The starting design is an 81-residue minibinder against dihydrofolate reductase. Its third helix lies along a largely hydrophobic stretch of the target, with the other two helices and an aspartate-rich loop making contacts alongside.

Target: MNGKIILNLAISLDGYIADKNGGFDWIVGDGHSTLNTENKWDYDKFLENIDVVVMGRNCYDQNFHNDYKNKDVYITTSKNIADYENYHFISGNICKTINDLKNEGKNIFLFGGGHMIDDFIKADIIDEYIIGIIPTILGSGRKLFLENNPKIDLNLQYYSVENGIVVMKYSKRNK

Starting design: GEKTFSEAREDFAPEVEKAKNEEEYEAVMREAIRYFSEFAENSDDDDDDDDDDDDGVFFVSSSWGFMQMLRNRFEKRMKKQ

Predicted structure:
């Protein structure tokens, strides 16, 4: 049975994952709870179902891999770095390598960065898009969805609202 | 700076654990977000890596997960009151 490749991140209402200065002070709710759903997004429960985390070299250099000591972590890099513990350094066709892990039954969290995410979107191999919509129009910055993506049809599987932040899980419609 | 983003982030985790209500939690998180945004602007890693992320983009992705983890811990703590 195949696993899943899962994207999970915040996005502004107008499609950005970072403002033009790289800041994230915009990732806040609007302070209004009137529309809060009873169900809330549970990030810890999401992580319990993850076998593999994939991140870029810059993420590794900032020690984000230390959050995932109990997972297999794949770090993308052009440099020849020996694997150690649960940390695997890979290059070449990253999408193929990770898709092979999915076909072995692994659930994979695409941590980042933005260039790697774009490669996976363009290859159309992301199974679930978990998107937190932040109640802000940023106007500029780094877009999640660049140009020249395939058309990807989705099903809504889950939503929650907390203080103006809408978390949605979409699954890919292909069968 | 001498600290990575992940190390600086851990400095705020104890302060979040001290929050006793929603108002205190939001105040601590606003302060932490402001600090990390300034840290992201001052953190520039000019590497020859194949990964073409800028520092700000990976900060947002990791900050979202970290914020959700802290929120879950806070909510679980409030339920045990």
């Amino acid at each position: 049975m195949n696993g899943k490749i899962i994207l999970n991140l915040a996005i502004s209402l107008d499609g950005y994952i970072a403002d033009k200065n790289g800041g994230f002070d915009w990732i806040v709710g609007d302070g209004h709870s009137t529309l809060n759903t009873e169900n809330k997004w549970d990030y810890d429960k999401f992580l319990e179902n993850i076998d593999v985390v994939v991140m870029g070299r810059n993420c590794y250099d900032q020690n984000f891999h230390n959050d995932y000591k109990n997972k297999d972590v794949y770090i993308t890099t052009s440099k020849n770095i020996a694997d150690y513990e649960n940390y695997h350094f890979i290059s070449g066709n990253i999408c193929k390598t990770i898709n092979d892990l999915k076909n072995e039954g692994k659930n994979i969290f695409l941590f980042g960065g933005g260039h790697m995410i774009d490669d996976f979107i363009k290859a159309d191999i992301i199974d679930e898009y978990i998107i937190g919509i932040i109640p802000t129009i940023l106007g500029s910055g780094r877009k999640l969805f660049l140009e020249n993506n395939p058309k990807i049809d989705l099903n809504l599987q889950y939503y929650s609202v907390e203080n103006g932040i809408v978390v949605m899980k979409y699954s890919k419609r292909n069968k | 700076g001498e600290k990575t983003f992940s190390e600086a982030r851990e400095d705020f985790a104890p302060e979040v654990e001290k929050a006793k209500n929603e108002e205190e939690y939001e105040a601590v998180m606003r302060e932490a977000i402001r600090y990390f945004s300034e840290f992201a602007e001052n953190s520039d890693d000019d590497d020859d890596d194949d990964d073409d992320d800028d520092d700000g983009v990976f900060f947002v992705s990791s900050s979202w997960g970290f914020m959700q983890m802290l929120r879950n811990r806070f909510e679980k703590r409030m339920k045990k009151q």

Binder Phe58, Phe59 and Val60 settle around target Phe24 and Phe64, while binder Trp64 reaches the target's strands. Everything said here about structure and binding is predicted rather than measured.

Round 1 tries the mutations F39L and E75D. Binder Phe39 only grazes target Gln62, and Glu75, in helix 3, rests against target Lys40 near the like-charged Glu162. Computed binding is about the same, so the start remains the working design. Leu39 finds no steady partner, and Asp75 forms a salt bridge with target Lys40 but still faces Glu162.

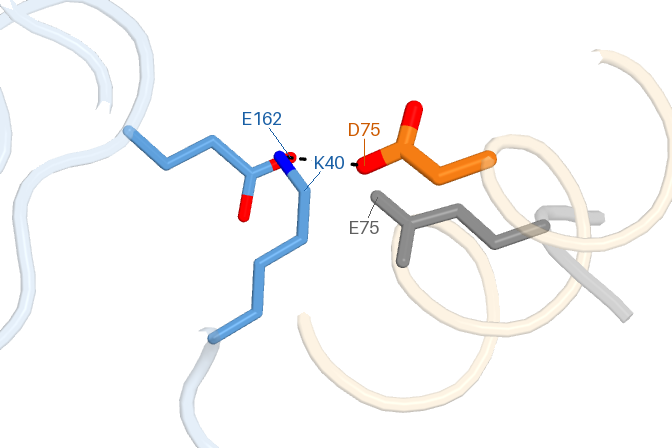
E75D beside target Lys40 and Glu162, with the old side chain gray, the new one orange and target residues blue. Dashes in these pictures mark polar contacts in a single prediction; the text goes by what most predictions agree on, which may be fewer bonds.

Round 2 makes N72T in helix 3, where the asparagine hydrogen-bonds to target Asp42. Computed binding goes up sharply, and the mutation is kept. Thr72 leans on target Asp42 and hydrogen-bonds to the backbone of Trp41 and Tyr43. A short, branched side chain probably holds its hydroxyl well placed for that backbone.

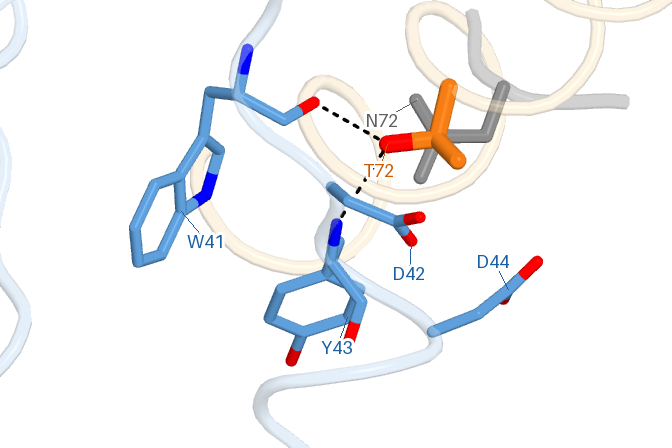
N72T with target Trp41, Asp42 and Tyr43.

Round 3 pairs G56I and F59Y early in helix 3. Gly56 brushes target Gly22, and Phe59 sits against target Phe24, Gln62 and Phe64. Computed binding goes up, and both carry forward. Ile56 covers target Gly22 and Phe24, while Tyr59 keeps both aromatic neighbours and hydrogen-bonds to Gln62. Either the added surface or the hydroxyl could be responsible.

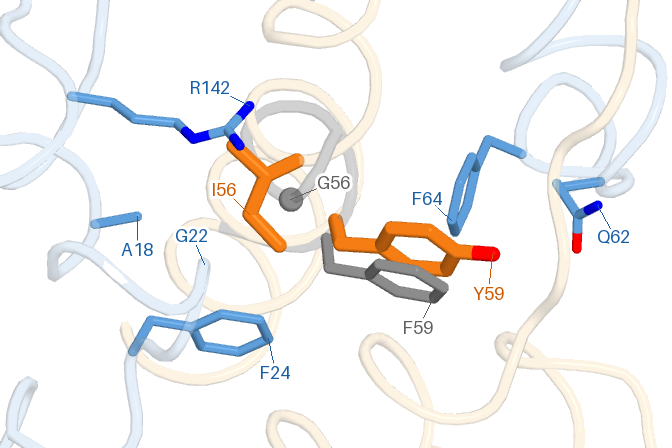
G56I and F59Y with target Gly22, Phe24, Gln62 and Phe64.

Round 4 tests F5K and E75R. Phe5, in helix 1, touches target Phe64, and Glu75 now has a salt bridge to target Lys40. Computed binding goes down a long way, so both are dropped. Lys5 still reaches target Phe64, and Arg75 switches its salt bridge to target Glu162. Putting a charge against an aromatic patch may be the cost, though the lost Lys40 pairing could matter too.

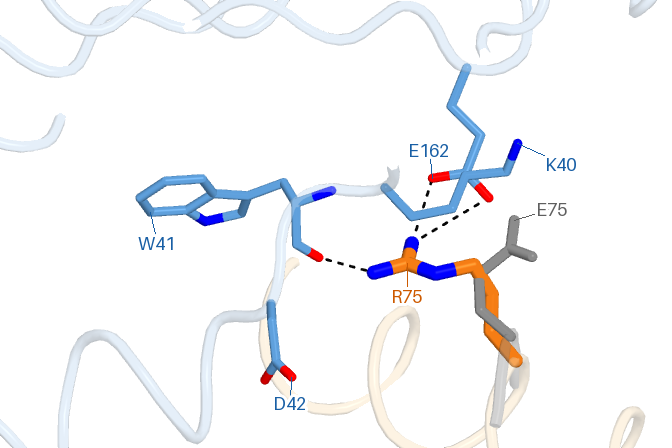
E75R with target Lys40, Trp41 and Glu162.

Round 5 brings S37N and N42R to helix 2. Ser37 hydrogen-bonds to the backbone of target Phe24 and Asp25, while binder Asn42 has no lasting contact. With computed binding level, neither is kept. Asn37 retains the bond to Phe24 but only rests against Asp25, and Arg42 engages nothing consistently.

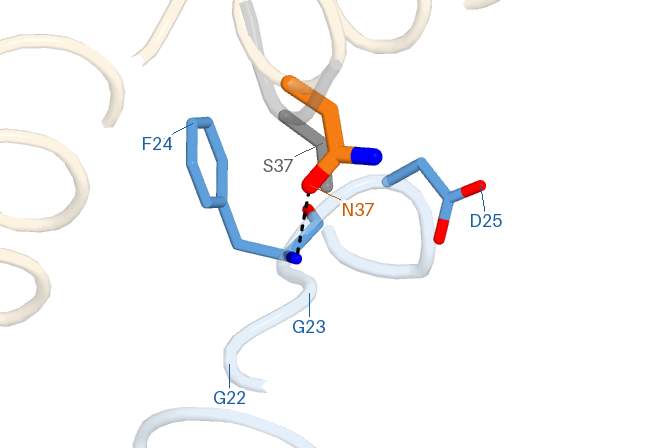
S37N with target Phe24 and Asp25.

Round 6 is E26V, replacing a helix 2 glutamate that hydrogen-bonds to target Asn163. Computed binding hardly moves, and the glutamate stays. Val26 lies against target Gly31 and Asn163, perhaps trading a polar contact for packing of similar worth.

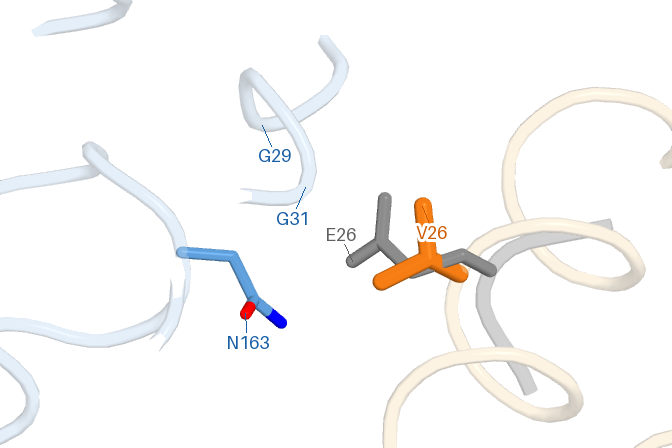
E26V with target Gly29, Gly31 and Asn163.

Round 7 combines S6Q in helix 1 with I33M in helix 2. Ser6 scarcely reaches target Asp67, and Ile33 contacts target Phe24, Asp25 and Val28. Up goes computed binding, and both join the working design. Gln6 hydrogen-bonds to the backbone of target Gln62, and Met33 stays on Phe24 and Val28. Glutamine's reach or methionine's flexibility could account for the gain.

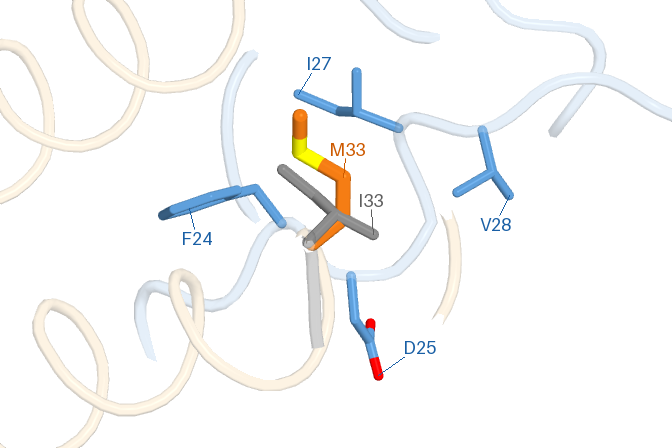
I33M with target Phe24, Asp25 and Val28.

Round 8 tries S43K and R71Q. Ser43, in the binder's loop, has no regular partner, while Arg71 in helix 3 forms a salt bridge with target Glu162. Computed binding holds steady, and neither is adopted. Lys43 just skims target Gln62, and Gln71 nearly loses Glu162, suggesting that this salt bridge is dispensable here.

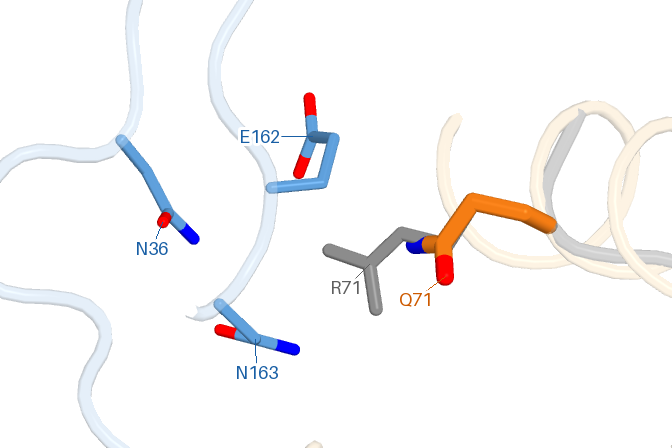
R71Q with target Asn36, Glu162 and Asn163.

Round 9 puts R71Q with V57I, at a helix 3 valine lying on target Gly113 and Gly114. Computed binding goes down, and the pair is discarded. Gln71 touches target Glu162 without a salt bridge. Ile57 adds target Ile17, but binder Asp53 loses contacts with target Asn58, Gly113 and Gly114. Since R71Q is tolerated in round 8, the bulkier isoleucine is the likelier cause, perhaps by displacing the binder's loop.

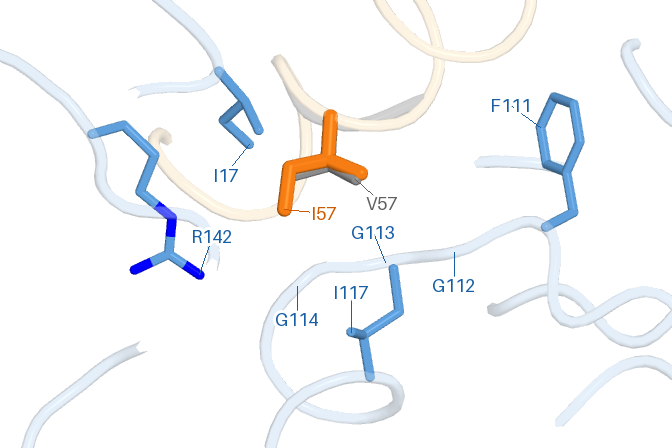
V57I with target Ile17, Gly113 and Gly114.

Round 10 makes Y59F and M67L in helix 3. Tyr59 hydrogen-bonds to target Gln62, and Met67 spans target Ile27 and Val28. The pair sends computed binding down and is left out. Phe59 keeps the aromatic packing without the hydrogen bond, and Leu67 reaches only Ile27. This fits a useful tyrosine hydroxyl, though leucine's shorter reach could equally explain it.

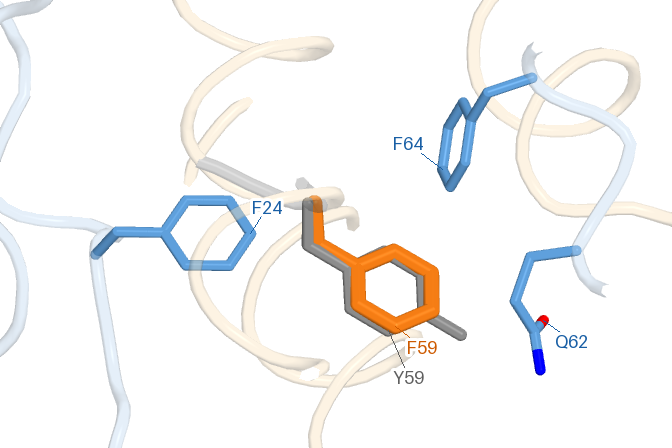
Y59F with target Phe24, Gln62 and Phe64.

Round 11 tests F58Y, where the binder's ring sits among target Asn58, Cys59, Phe64 and Phe111. There is no real change in computed binding, so Phe58 remains. Tyr58 extends to target Gly112 and Gly113, but binder Asp49 and Asp51 lose polar contacts, which may cancel any benefit.

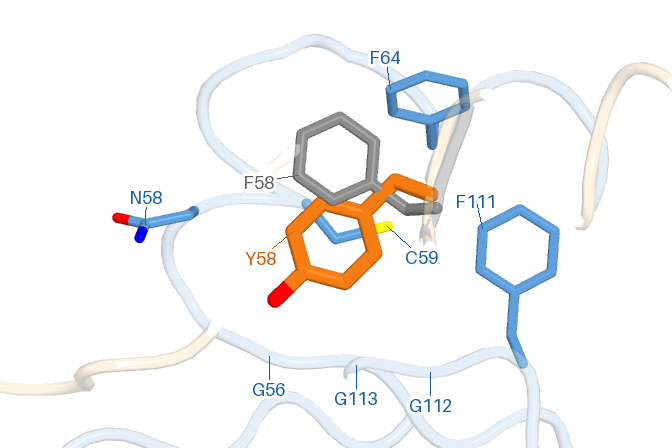
F58Y with target Asn58, Cys59, Phe64, Phe111, Gly112 and Gly113.

Round 12 changes the same ring with F58I and adds G65P, at a helix 3 glycine in faint contact with target Tyr43. Computed binding goes down, and the working design stands. Ile58 gives up target Phe111 for Gln62, and Pro65 presses on Tyr43. Both the missing ring and a mid-helix proline are plausible costs.

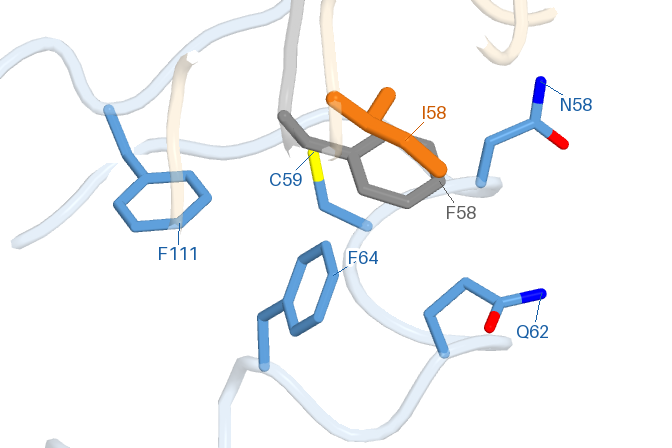
F58I with target Gln62, Phe64 and Phe111.

Round 13 pairs S62N with R71M. In helix 3, Ser62 lies against target Phe64, and Arg71 pairs with target Glu162. Computed binding goes down steeply, and neither survives. Both new side chains keep those neighbours, minus the salt bridge. Asparagine may fit poorly beside the ring, or methionine may suit the acid less than polar glutamine does.

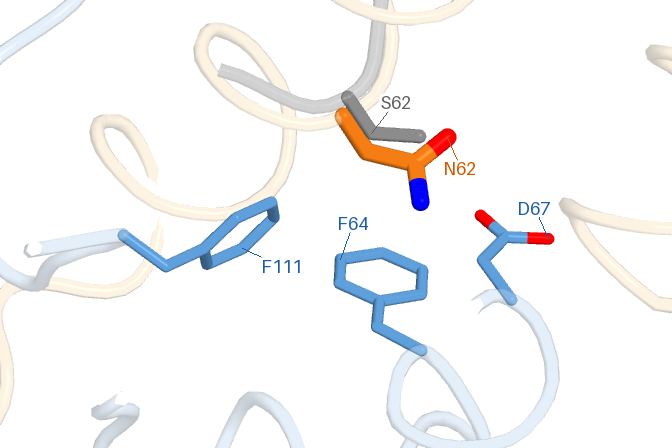
S62N with target Phe64, Asp67 and Phe111.

Round 14 makes G65L alone, at the glycine near target Tyr43. It takes computed binding far down, so glycine stays. Leu65 meets target Tyr43, Phe109 and Phe111, yet the binder's loop loses its salt bridge from Asp49 to target Arg57 and its hold through Asp51 on target Thr77. Bulk here probably changes how the helix seats, outweighing the new packing.

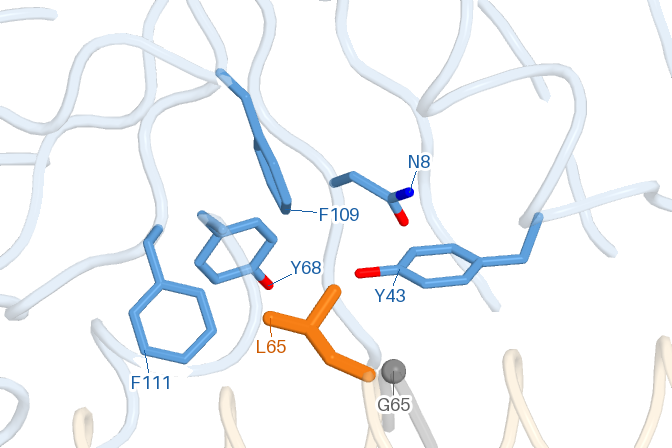
G65L with target Tyr43, Phe109 and Phe111.

Round 15 tries R34F and R71I. Arg34, in helix 2, is marginally in touch with target Asp25, and Arg71 has its bridge to target Glu162. Computed binding goes down heavily, and both are set aside. Phe34 rests on Asp25 and Ile71 on Glu162. Each swaps a positive charge for a greasy group beside a target acid, a likely penalty that cannot be split between them.

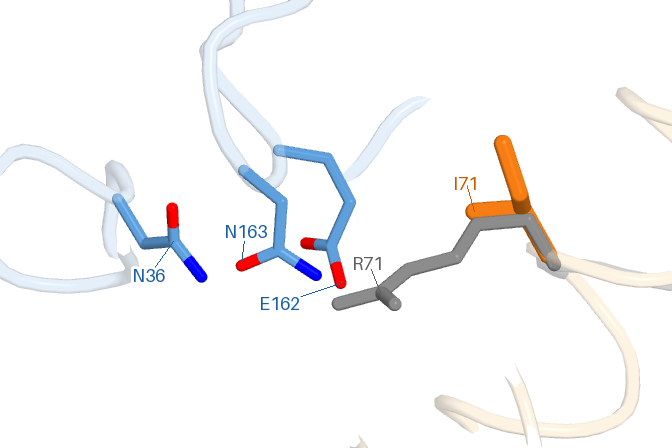
R71I with target Asn36, Glu162 and Asn163.

Round 16 combines E41M and Q68L. Binder Glu41, in helix 2, touches target Gly23, and Gln68 in helix 3 hydrogen-bonds to target Asn8 and Trp41. Computed binding goes down, so neither is retained. Met41 spreads over target Asn21 to Gly23, while Leu68 keeps the packing on target Trp41 and Tyr43 without the hydrogen bonds. Losing those is a reasonable explanation, although Met41 may contribute.

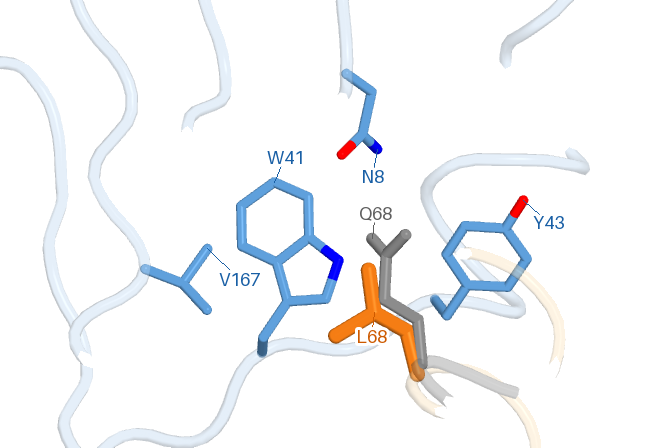
Q68L with target Asn8, Trp41 and Tyr43.

The best design overall is the one from round 7, carrying S6Q, I33M, G56I, F59Y and N72T. Its computed binding is far above the start's, and its interface is confidently predicted.

Final design: GEKTFQEAREDFAPEVEKAKNEEEYEAVMREAMRYFSEFAENSDDDDDDDDDDDDIVFYVSSSWGFMQMLRTRFEKRMKKQ

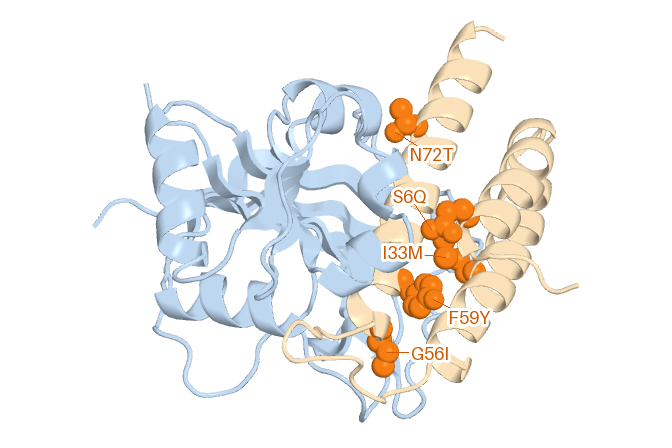
The final complex, with the target pale blue, the binder pale orange and side chains that differ from the start as orange spheres.

The predictions favor a binder that combines hydrophobic packing with well-placed hydrogen bonds. Binder Phe5, Met33, Phe36, Phe58 and Tyr59 cover the patch around target Phe24 and Phe64, and Met67 lies on target Ile27 and Val28. Binder Trp64 sits against the strands and the acidic loop meets target Arg57, Lys79 and Arg142, though neither the tryptophan nor those aspartates are varied. The clearest single preference is threonine at binder position 72, bonding to target backbone. Paired mutations lend weaker support to glutamine at 6 and 68, methionine at 33, isoleucine at 56 and tyrosine at 59.

The predictions also favor keeping binder positions 57 and 62 small, 65 as glycine, 58 aromatic, 71 polar and 75 acidic. They argue against charge on the aromatic patch, hydrophobic groups beside target Asp25 or Glu162, and extra bulk that gains local packing at the expense of the acidic loop's contacts.